# Substitutions in a nanobody against a Burkholderiales DUF1364 domain-containing protein

The target was a DUF1364 domain-containing protein from Burkholderiales.

Target sequence: MTARLIGIPKPQTFRSEKLRRAVATLPCQACGRSGSTQAAHANMGKGMGIKASDALVAALCTKCHSELDQGGKMSKVARREFEAEMVLKTYVALIEAGVIGVLK

Starting nanobody, numbered sequentially along the chain: QVQLVESGGGSVQAGGSLRLSCVASGDTLSLYNLGWFRQAPGKEREGVAALNRRFGTTYYADSVKGRFTVSLDNAKNTVYLQMNSLKPEDTALYYCAAARKGSDDELDPSEYDYWGQGTQVTVSA

Here is the predicted structure of the unmutated complex.
């Protein structure tokens, strides 16, 4: 079984308003702009009846989030890869900012 | 450290076509937007066309819509501007530019970090 950040099912979907607010303070992980960042849920895992987790969010500004939702000019494969990259960059940013960490 | 080198400028009669090329080198993977700008004598530099590298979205000044096409060849790190149905008012020095960050206006020259030397386009009546 391949363990991935994307699409790993859990019995209870993670929800955190505090985490989403923290993500909203980051620069956009796509374009680097600050000030309009949203916690955008990735569409990973939707085809399995699994609700989107707050653990699968990307810090994207309103403009980049809109570009992603409208499909832009990306292929579907490129869009999935983009979403995964943005989630990973967001995790790195949260950890290095000290927003999240490992419990003792 | 990004270097941009334009080519393909020249003289053409009205109604003609030219294709500009801009080869990017250096840390090109950090670039978010690529654009073409132009400056006629005595005028301010203005945006002509731009392309978002990640989403593939293109942007055009109203004055060139339907006549100019911006495109990117990622394998060659080259952005192109195909200019058709050229008019005397298209006469200008054309610049390639690149930005690391997105902006609200992809045709705003103040949003661009790296610039080429320019290539002259002259359209005679």
């Amino acid at each position: 079984m391949t363990a991935r950040l994307i699409g790993i099912p859990k019995p209870q979907t993670f929800r955190s308003e505090k985490l989403r607010r923290a993500v909203a303070t980051l620069p956009c992980q796509a374009c680097g702009r600050s000030g309009s960042t949203q916690a955008a849920h990735a569409n990973m895992g939707k085809g399995m009846g699994i609700k989107a987790s707050d653990a699968l969010v990307a810090a994207l500004c309103t403009k980049c989030h809109s570009e992603l939702d409208q499909g832009g000019k990306m292929s579907k494969v490129a869009r999935r890869e983009f979403e995964a990259e943005m989630v990973l960059k967001t995790y790195v940013a949260l950890i290095e900012a000290g927003v999240i960490g490992v419990l003792k | 450290q990004v270097q941009l080198v334009e080519s393909g400028g020249g003289s053409v009669q009205a109604g003609g076509s030219l294709r500009l090329s801009c080869v990017a080198s250096g840390d090109t993977l950090s670039l978010y937007n690529l654009g073409w700008f132009r400056q006629a004598p005595g005028k301010e530099r203005e945006g002509v066309a731009a392309l978002n590298r990640r989403f593939g979205t293109t942007y055009y000044a109203d004055s060139v819509k339907g006549r100019f096409t911006v495109s990117l060849d990622n394998a060659k790190n080259t952005v192109y501007l195909q200019m058709n149905s050229l008019k005397p008012e298209d006469t200008a020095l054309y610049y390639c530019a690149a930005a690391r960050k997105g902006s609200d206006d992809e045709l705003d020259p103040s949003e661009y970090d790296y610039w080429g030397q320019g290539t002259q386009v002259t359209v005679s009546a």

All structures and binding changes described here were computed predictions, not measurements.

## 1. R54L, T57S and G102N

Introduced together, R54L, T57S and G102N were predicted to impair binding. In the binder's CDR2, R54 had packed against target F82 and formed a salt bridge with E85, while T57 hydrogen-bonded to target E67. In CDR3, G102 had made a backbone hydrogen bond with target C31. The mutant could not be placed reliably, so the starting design remained the baseline.

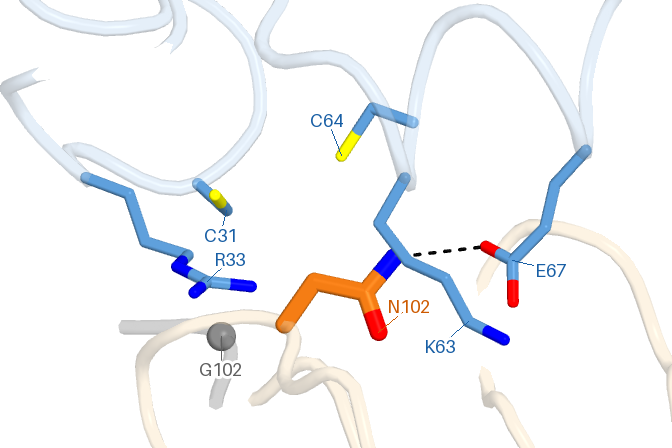
G102N near target C31, R33, K63, C64 and E67, with the old side chain gray, the new one orange and target residues blue. Throughout, dashed lines are the polar contacts of just the one model drawn; a bond that most other predictions lack is treated as absent in the text.

## 2. R54L and T57R

The R54L/T57R mutant performed worse than the baseline in the prediction, and its position on the target was uncertain. Arginine at binder position 57 could in principle pair with target E67, but it is much longer than the threonine that had fitted there. Leucine at 54 also gave up the charge that paired with target E85.

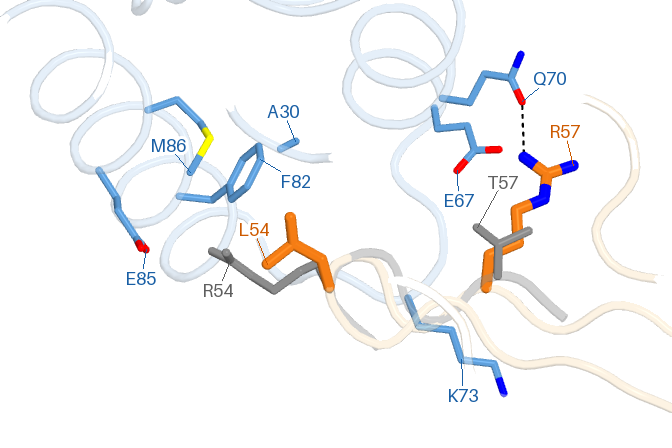
R54L and T57R with target A30, E67, F82 and E85.

## 3. Y32Q, R54T and F55W

The combination of Y32Q, R54T and F55W was classed as neutral for predicted affinity. In CDR1, binder Y32 had packed on target A30 and C31; glutamine still touched C31 and hydrogen-bonded to the A30 backbone. Binder T54 kept target F82 but lost the E85 salt bridge, suggesting that the bridge was dispensable.

Binder W55 covered the same largely hydrophobic patch as F55 (target C64, E67, L68, M74 and F82), without the backbone hydrogen bond to target K73. Binder T57 stopped packing on target E67, and binder Y59 lost its hydrogen bond to it. Gains and losses may have cancelled, and the baseline was unchanged.

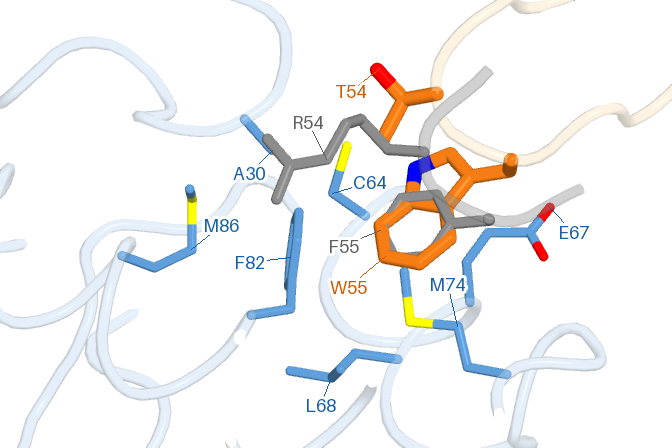
F55W and R54T with target A30, C64, E67, L68, M74 and F82.

## 4. G56A and S103Y

The model suggested that G56A with S103Y left affinity lower than before. Binder G56 had only grazed target K73, and binder S103 had made a hydrogen bond involving backbone with target K63. No dependable complex emerged. Both substitutions added bulk, which may have crowded the interface or altered the loop shapes.

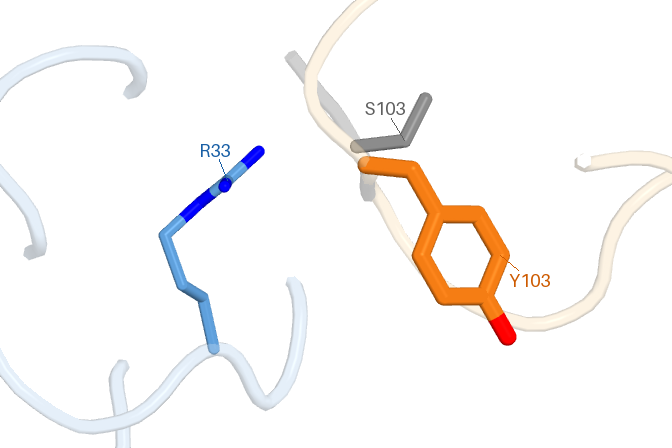
S103Y beside target R33.

## 5. S103T and E106G

S103T with E106G probably left the binder holding the target less tightly, and the prediction settled on no clear arrangement. Threonine was a conservative replacement, but glycine removed the carboxylate through which binder E106 had formed a salt bridge with target K63. That loss was a plausible cause, although both CDR3 residues had engaged this lysine.

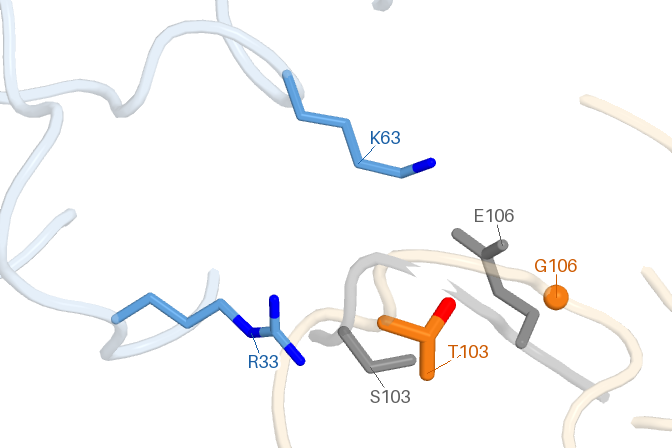
S103T and E106G with target R33 and K63.

## 6. Y32L and D104Y

Predicted binding of the Y32L/D104Y mutant fell below the baseline. Binder D104 had formed a salt bridge with target R33, which neutral tyrosine could not reproduce, and leucine replaced the binder ring lying on target A30 and C31. With no trustworthy structure, I could not separate the two effects.

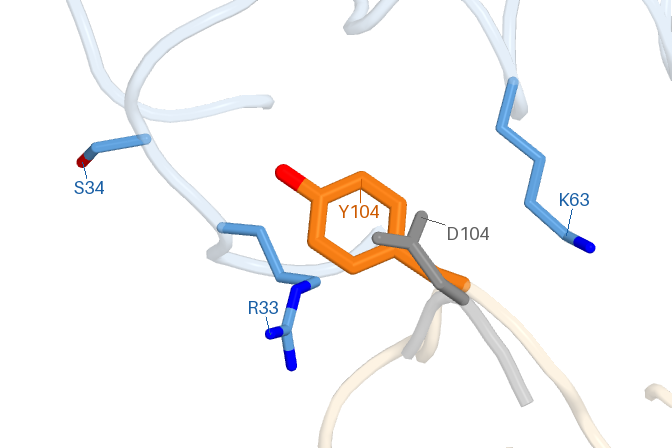
D104Y near target R33, S34 and K63.

## 7. Y32V and F55Y

Introducing Y32V and F55Y impaired predicted binding and left the docking unresolved. Valine may have been too short to span target A30 and C31 as binder Y32 had. Tyrosine at binder position 55 added a hydroxyl, which could be costly to bury against target L68, M74 and F82.

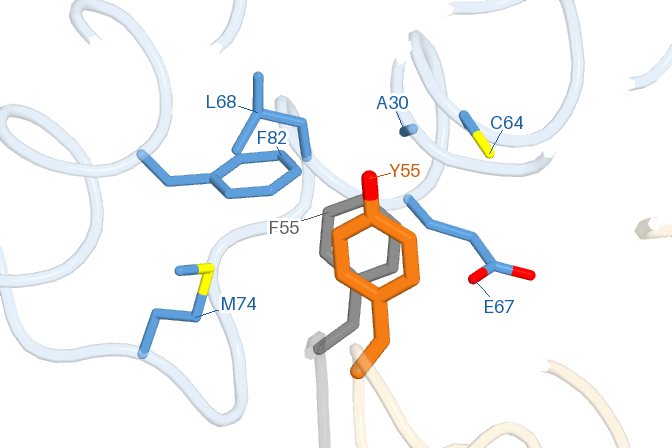
F55Y among target A30, C64, E67, L68, M74 and F82.

## 8. T57H and Y59D

Against the target, T57H with Y59D was predicted to do worse than the baseline. Both original binder hydroxyls had hydrogen-bonded to target E67. The new contacts could not be established, but aspartate at 59 would bring negative charge toward that glutamate, so repulsion was a reasonable suspicion.

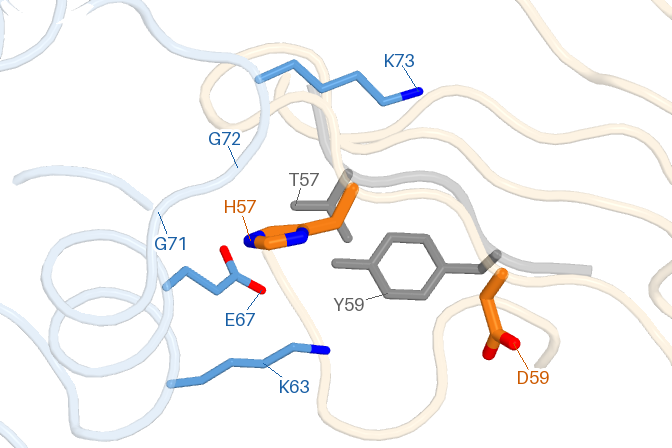
T57H and Y59D with target K63, E67, G71, G72 and K73.

## 9. R54L, G56N and D104S

The R54L/G56N/D104S mutant fell in the affinity-reducing class by prediction, without a convincing binding mode. It removed the binder charges that had paired with target E85 and R33, and put a side chain on the glycine near target K73. Since mutant 3 had tolerated losing the E85 bridge, the other substitutions seemed likelier culprits.

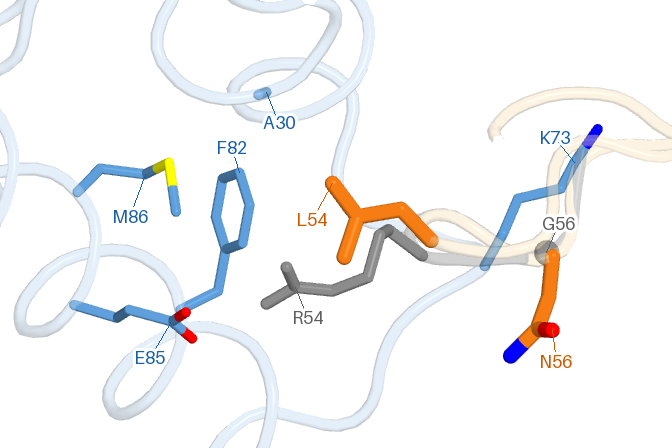
R54L and G56N with target A30, K73, F82, E85 and M86.

## 10. K101H and G102D

According to the model, K101H with G102D lowered affinity. Binder K101 had packed on target G32, and binder G102 had bonded backbone to backbone with target C31. The mutant's placement was unreliable. Both replacements of G102 had now appeared in poorer mutants, consistent with this close approach needing glycine, though neither was tested alone.

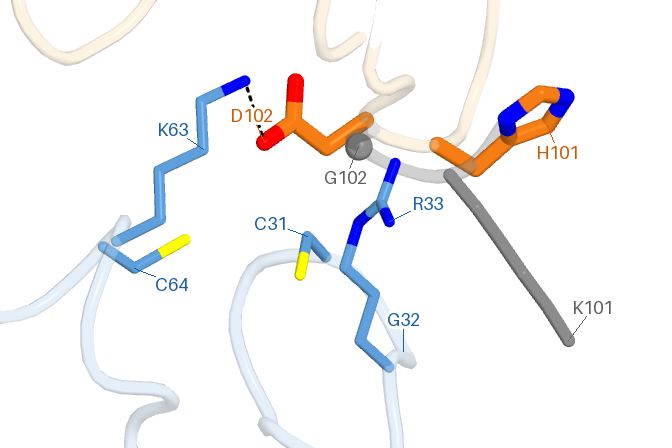
G102D and K101H with target C31, G32, R33, K63 and C64.

## 11. Y32F, F55T and Y59I

With Y32F, F55T and Y59I, the binder was expected to bind less tightly, and no well-defined complex was obtained. Phenylalanine preserved the ring that had rested on target A30 and C31. Threonine, however, offered little to the hydrophobic patch around target L68 and F82, and isoleucine could not supply binder Y59's hydrogen bond to target E67.

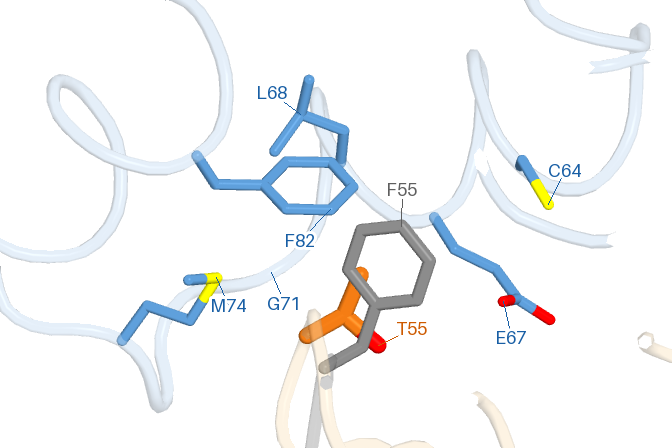
F55T with target C64, E67, L68, G71, M74 and F82.

## 12. N33I, F55L and K101S

The N33I/F55L/K101S mutant outperformed the baseline in predicted binding. Binder L55 kept target C64, L68 and F82 and gained A30, while giving up E67, M74 and the K73 backbone bond. The patch apparently did not require an aromatic ring. Binder S101 touched target R33 as well as G32, and shortening the lysine may have eased repulsion from that arginine.

Binder position 33 had no persistent contact before or after. Elsewhere, binder Y32 gained target G32, and binder R54 moved from target F82 to A30, coming near the like-charged K89. No single substitution could be credited, and all three entered the baseline.

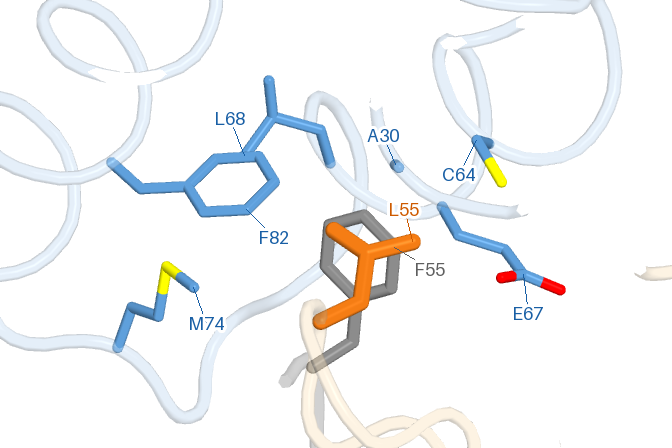
F55L among target A30, C64, E67, L68, M74 and F82.

## 13. L29S, L55I and T57S

When introduced into this binder, L29S, L55I and T57S improved predicted binding. Binder I55 packed on the same target residues as leucine had. Binder S57 kept the hydrogen bond to target E67 without threonine's packing, suggesting that the hydroxyl was the useful part, and binder R54 regained target F82. Binder position 29 in CDR1 made no lasting contact in either form. These small shifts did not clearly explain the gain. The mutant became the baseline.

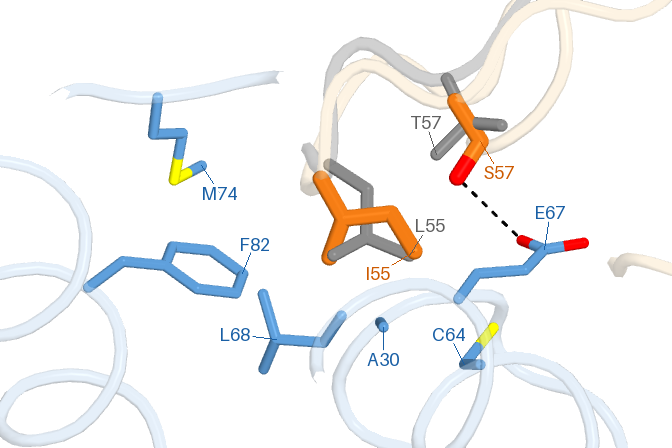
L55I and T57S with target A30, C64, E67, L68, M74 and F82.

## 14. I55V and S57N

The I55V/S57N mutant performed far worse than the baseline in the prediction and could not be docked with confidence. Valine may have been too short to fill the space that binder I55 occupied between target A30, C64, L68 and F82. Asparagine can donate a hydrogen bond, but perhaps not with the geometry that serine offered target E67.

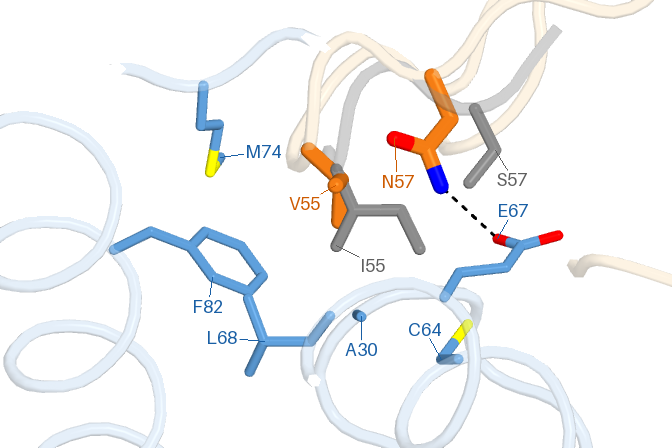
I55V and S57N with target A30, C64, E67, L68, M74 and F82.

## 15. Y32W and R100L

Y32W with R100L was classed as reducing predicted affinity. Binder W32 kept tyrosine's packing on target A30, C31 and G32 and extended it to Q29. In CDR3, binder R100 had brushed target C31 and G32, whereas leucine brushed only C31. The contacts did not account for the decline, but broader packing had not produced a better design.

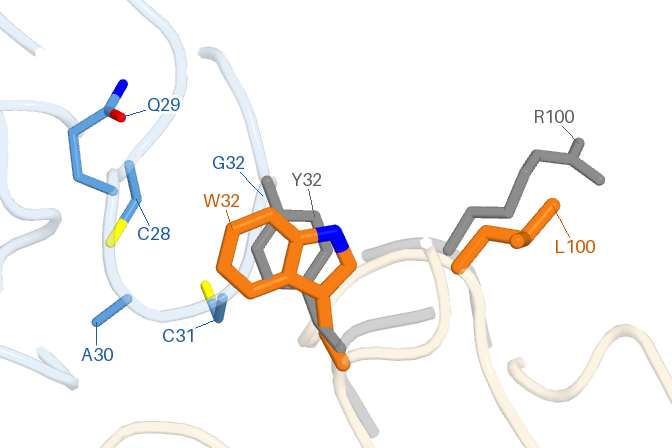
Y32W and R100L along target C28, Q29, A30, C31 and G32.

## 16. I55F, R100Y and D104Y

The model put affinity much lower after I55F, R100Y and D104Y, and gave no credible complex. Phenylalanine had fitted the patch around target L68 in the starting design, though its binder neighbors had since changed. Binder R100 had been peripheral. I suspected the lost salt bridge to target R33, since every mutant lacking binder D104 had fared worse, always alongside other substitutions.

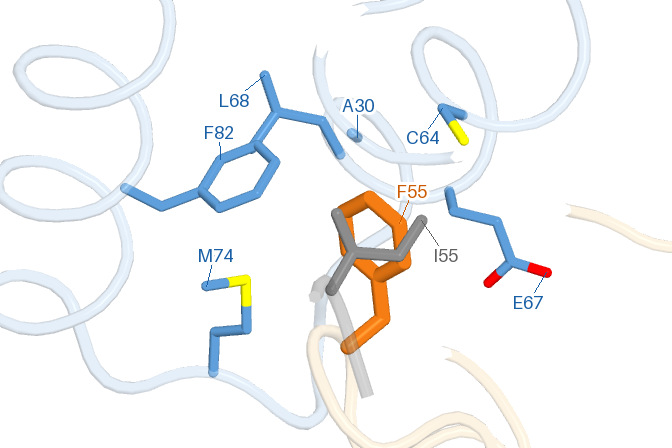
I55F among target A30, C64, E67, L68, M74 and F82.

## 17. R54L and I55L

R54L with I55L probably left the binder holding the target more tightly. Binder R54 had packed on target A30 and F82, hydrogen-bonded to the Q29 backbone and paired with E85, but it also lay near positively charged K89. Leucine kept only the A30 contact. Binder L55 exchanged target A30 for E67 while retaining C64, L68 and F82.

Relief of charge repulsion or a better joint fit of the leucines may have outweighed the lost polar bonds. The poorer predictions for R54L in mutants 1, 2 and 9 may therefore have reflected its companions or the earlier background. Both substitutions were carried forward.

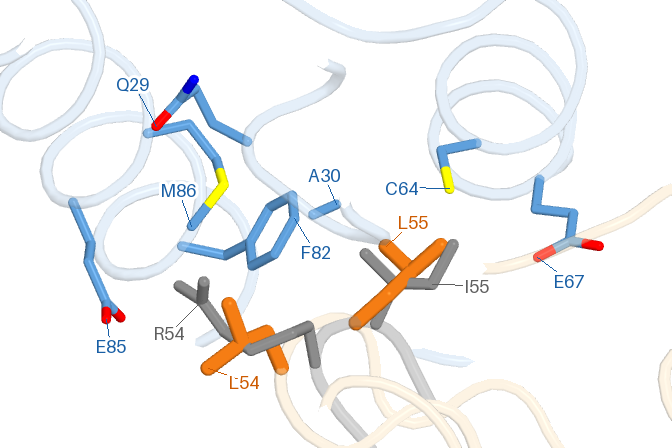
I55L and R54L with target Q29, A30, C64, E67, F82, E85 and M86.

## 18. S29F, L54N and S101L

Predicted binding of the S29F/L54N/S101L mutant fell far short of the baseline. Binder position 29 still made no stable contact, and binder N54 kept the packing on target A30 while adding a hydrogen bond to its backbone. Binder L101 packed on target G32, whereas serine had been resting on R33.

Binder S103 also lost its backbone hydrogen bonds with target R33 and K63, and binder E106 came close to the like-charged target E67. The larger residue at 101 may have displaced CDR3, although it was not tested alone. The baseline stood.

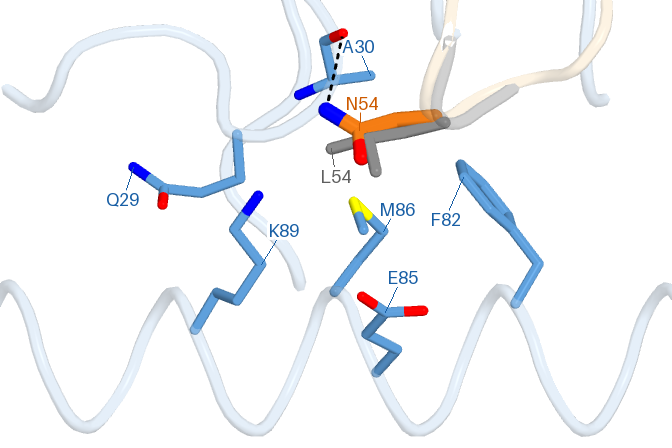
L54N near target Q29, A30, F82, E85, M86 and K89.

## The final design and what the target favored

Mutant 17 was the best overall, differing from the start by L29S, N33I, R54L, F55L, T57S and K101S. Its predicted binding was far better than the starting design's, with moderate confidence in the modelled interface.

Final sequence: QVQLVESGGGSVQAGGSLRLSCVASGDTSSLYILGWFRQAPGKEREGVAALNRLLGSTYYADSVKGRFTVSLDNAKNTVYLQMNSLKPEDTALYYCAAARSGSDDELDPSEYDYWGQGTQVTVSA

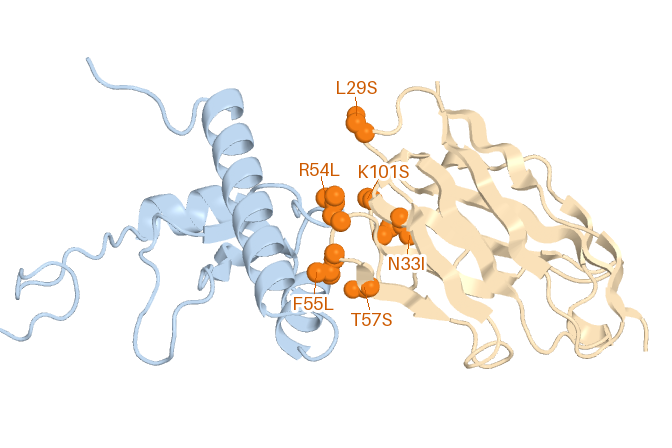
The final complex, with the target pale blue, the binder pale orange and side chains that differ from the start shown as orange spheres.

On the target's helices, the predictions favored leucine or isoleucine at binder position 55, packed against target C64, L68 and F82. Beside it, target E67 was best served by hydroxyl donors, a small one at binder position 57 and tyrosine at 59. Leucine at binder position 54 was enough to cover target A30, with no need for a salt bridge to E85.

Along the target loop from A30 to R33, the best design used binder Y32 for packing, N52 for a hydrogen bond to the A30 backbone and G102 for backbone pairing with C31. Small serines at binder positions 101 and 103 lay against target R33, with S103 also bonding to K63. Acidic binder D104 and E106 paired with target R33 and K63, respectively.

Because substitutions always came in groups, the cautions remained inferences. The predictions argued against removing those CDR3 acids, replacing binder G56 or G102, adding bulk at 57 or 103, or putting leucine at 101. They also disfavored short or polar side chains at binder position 55 and negative charge near target E67.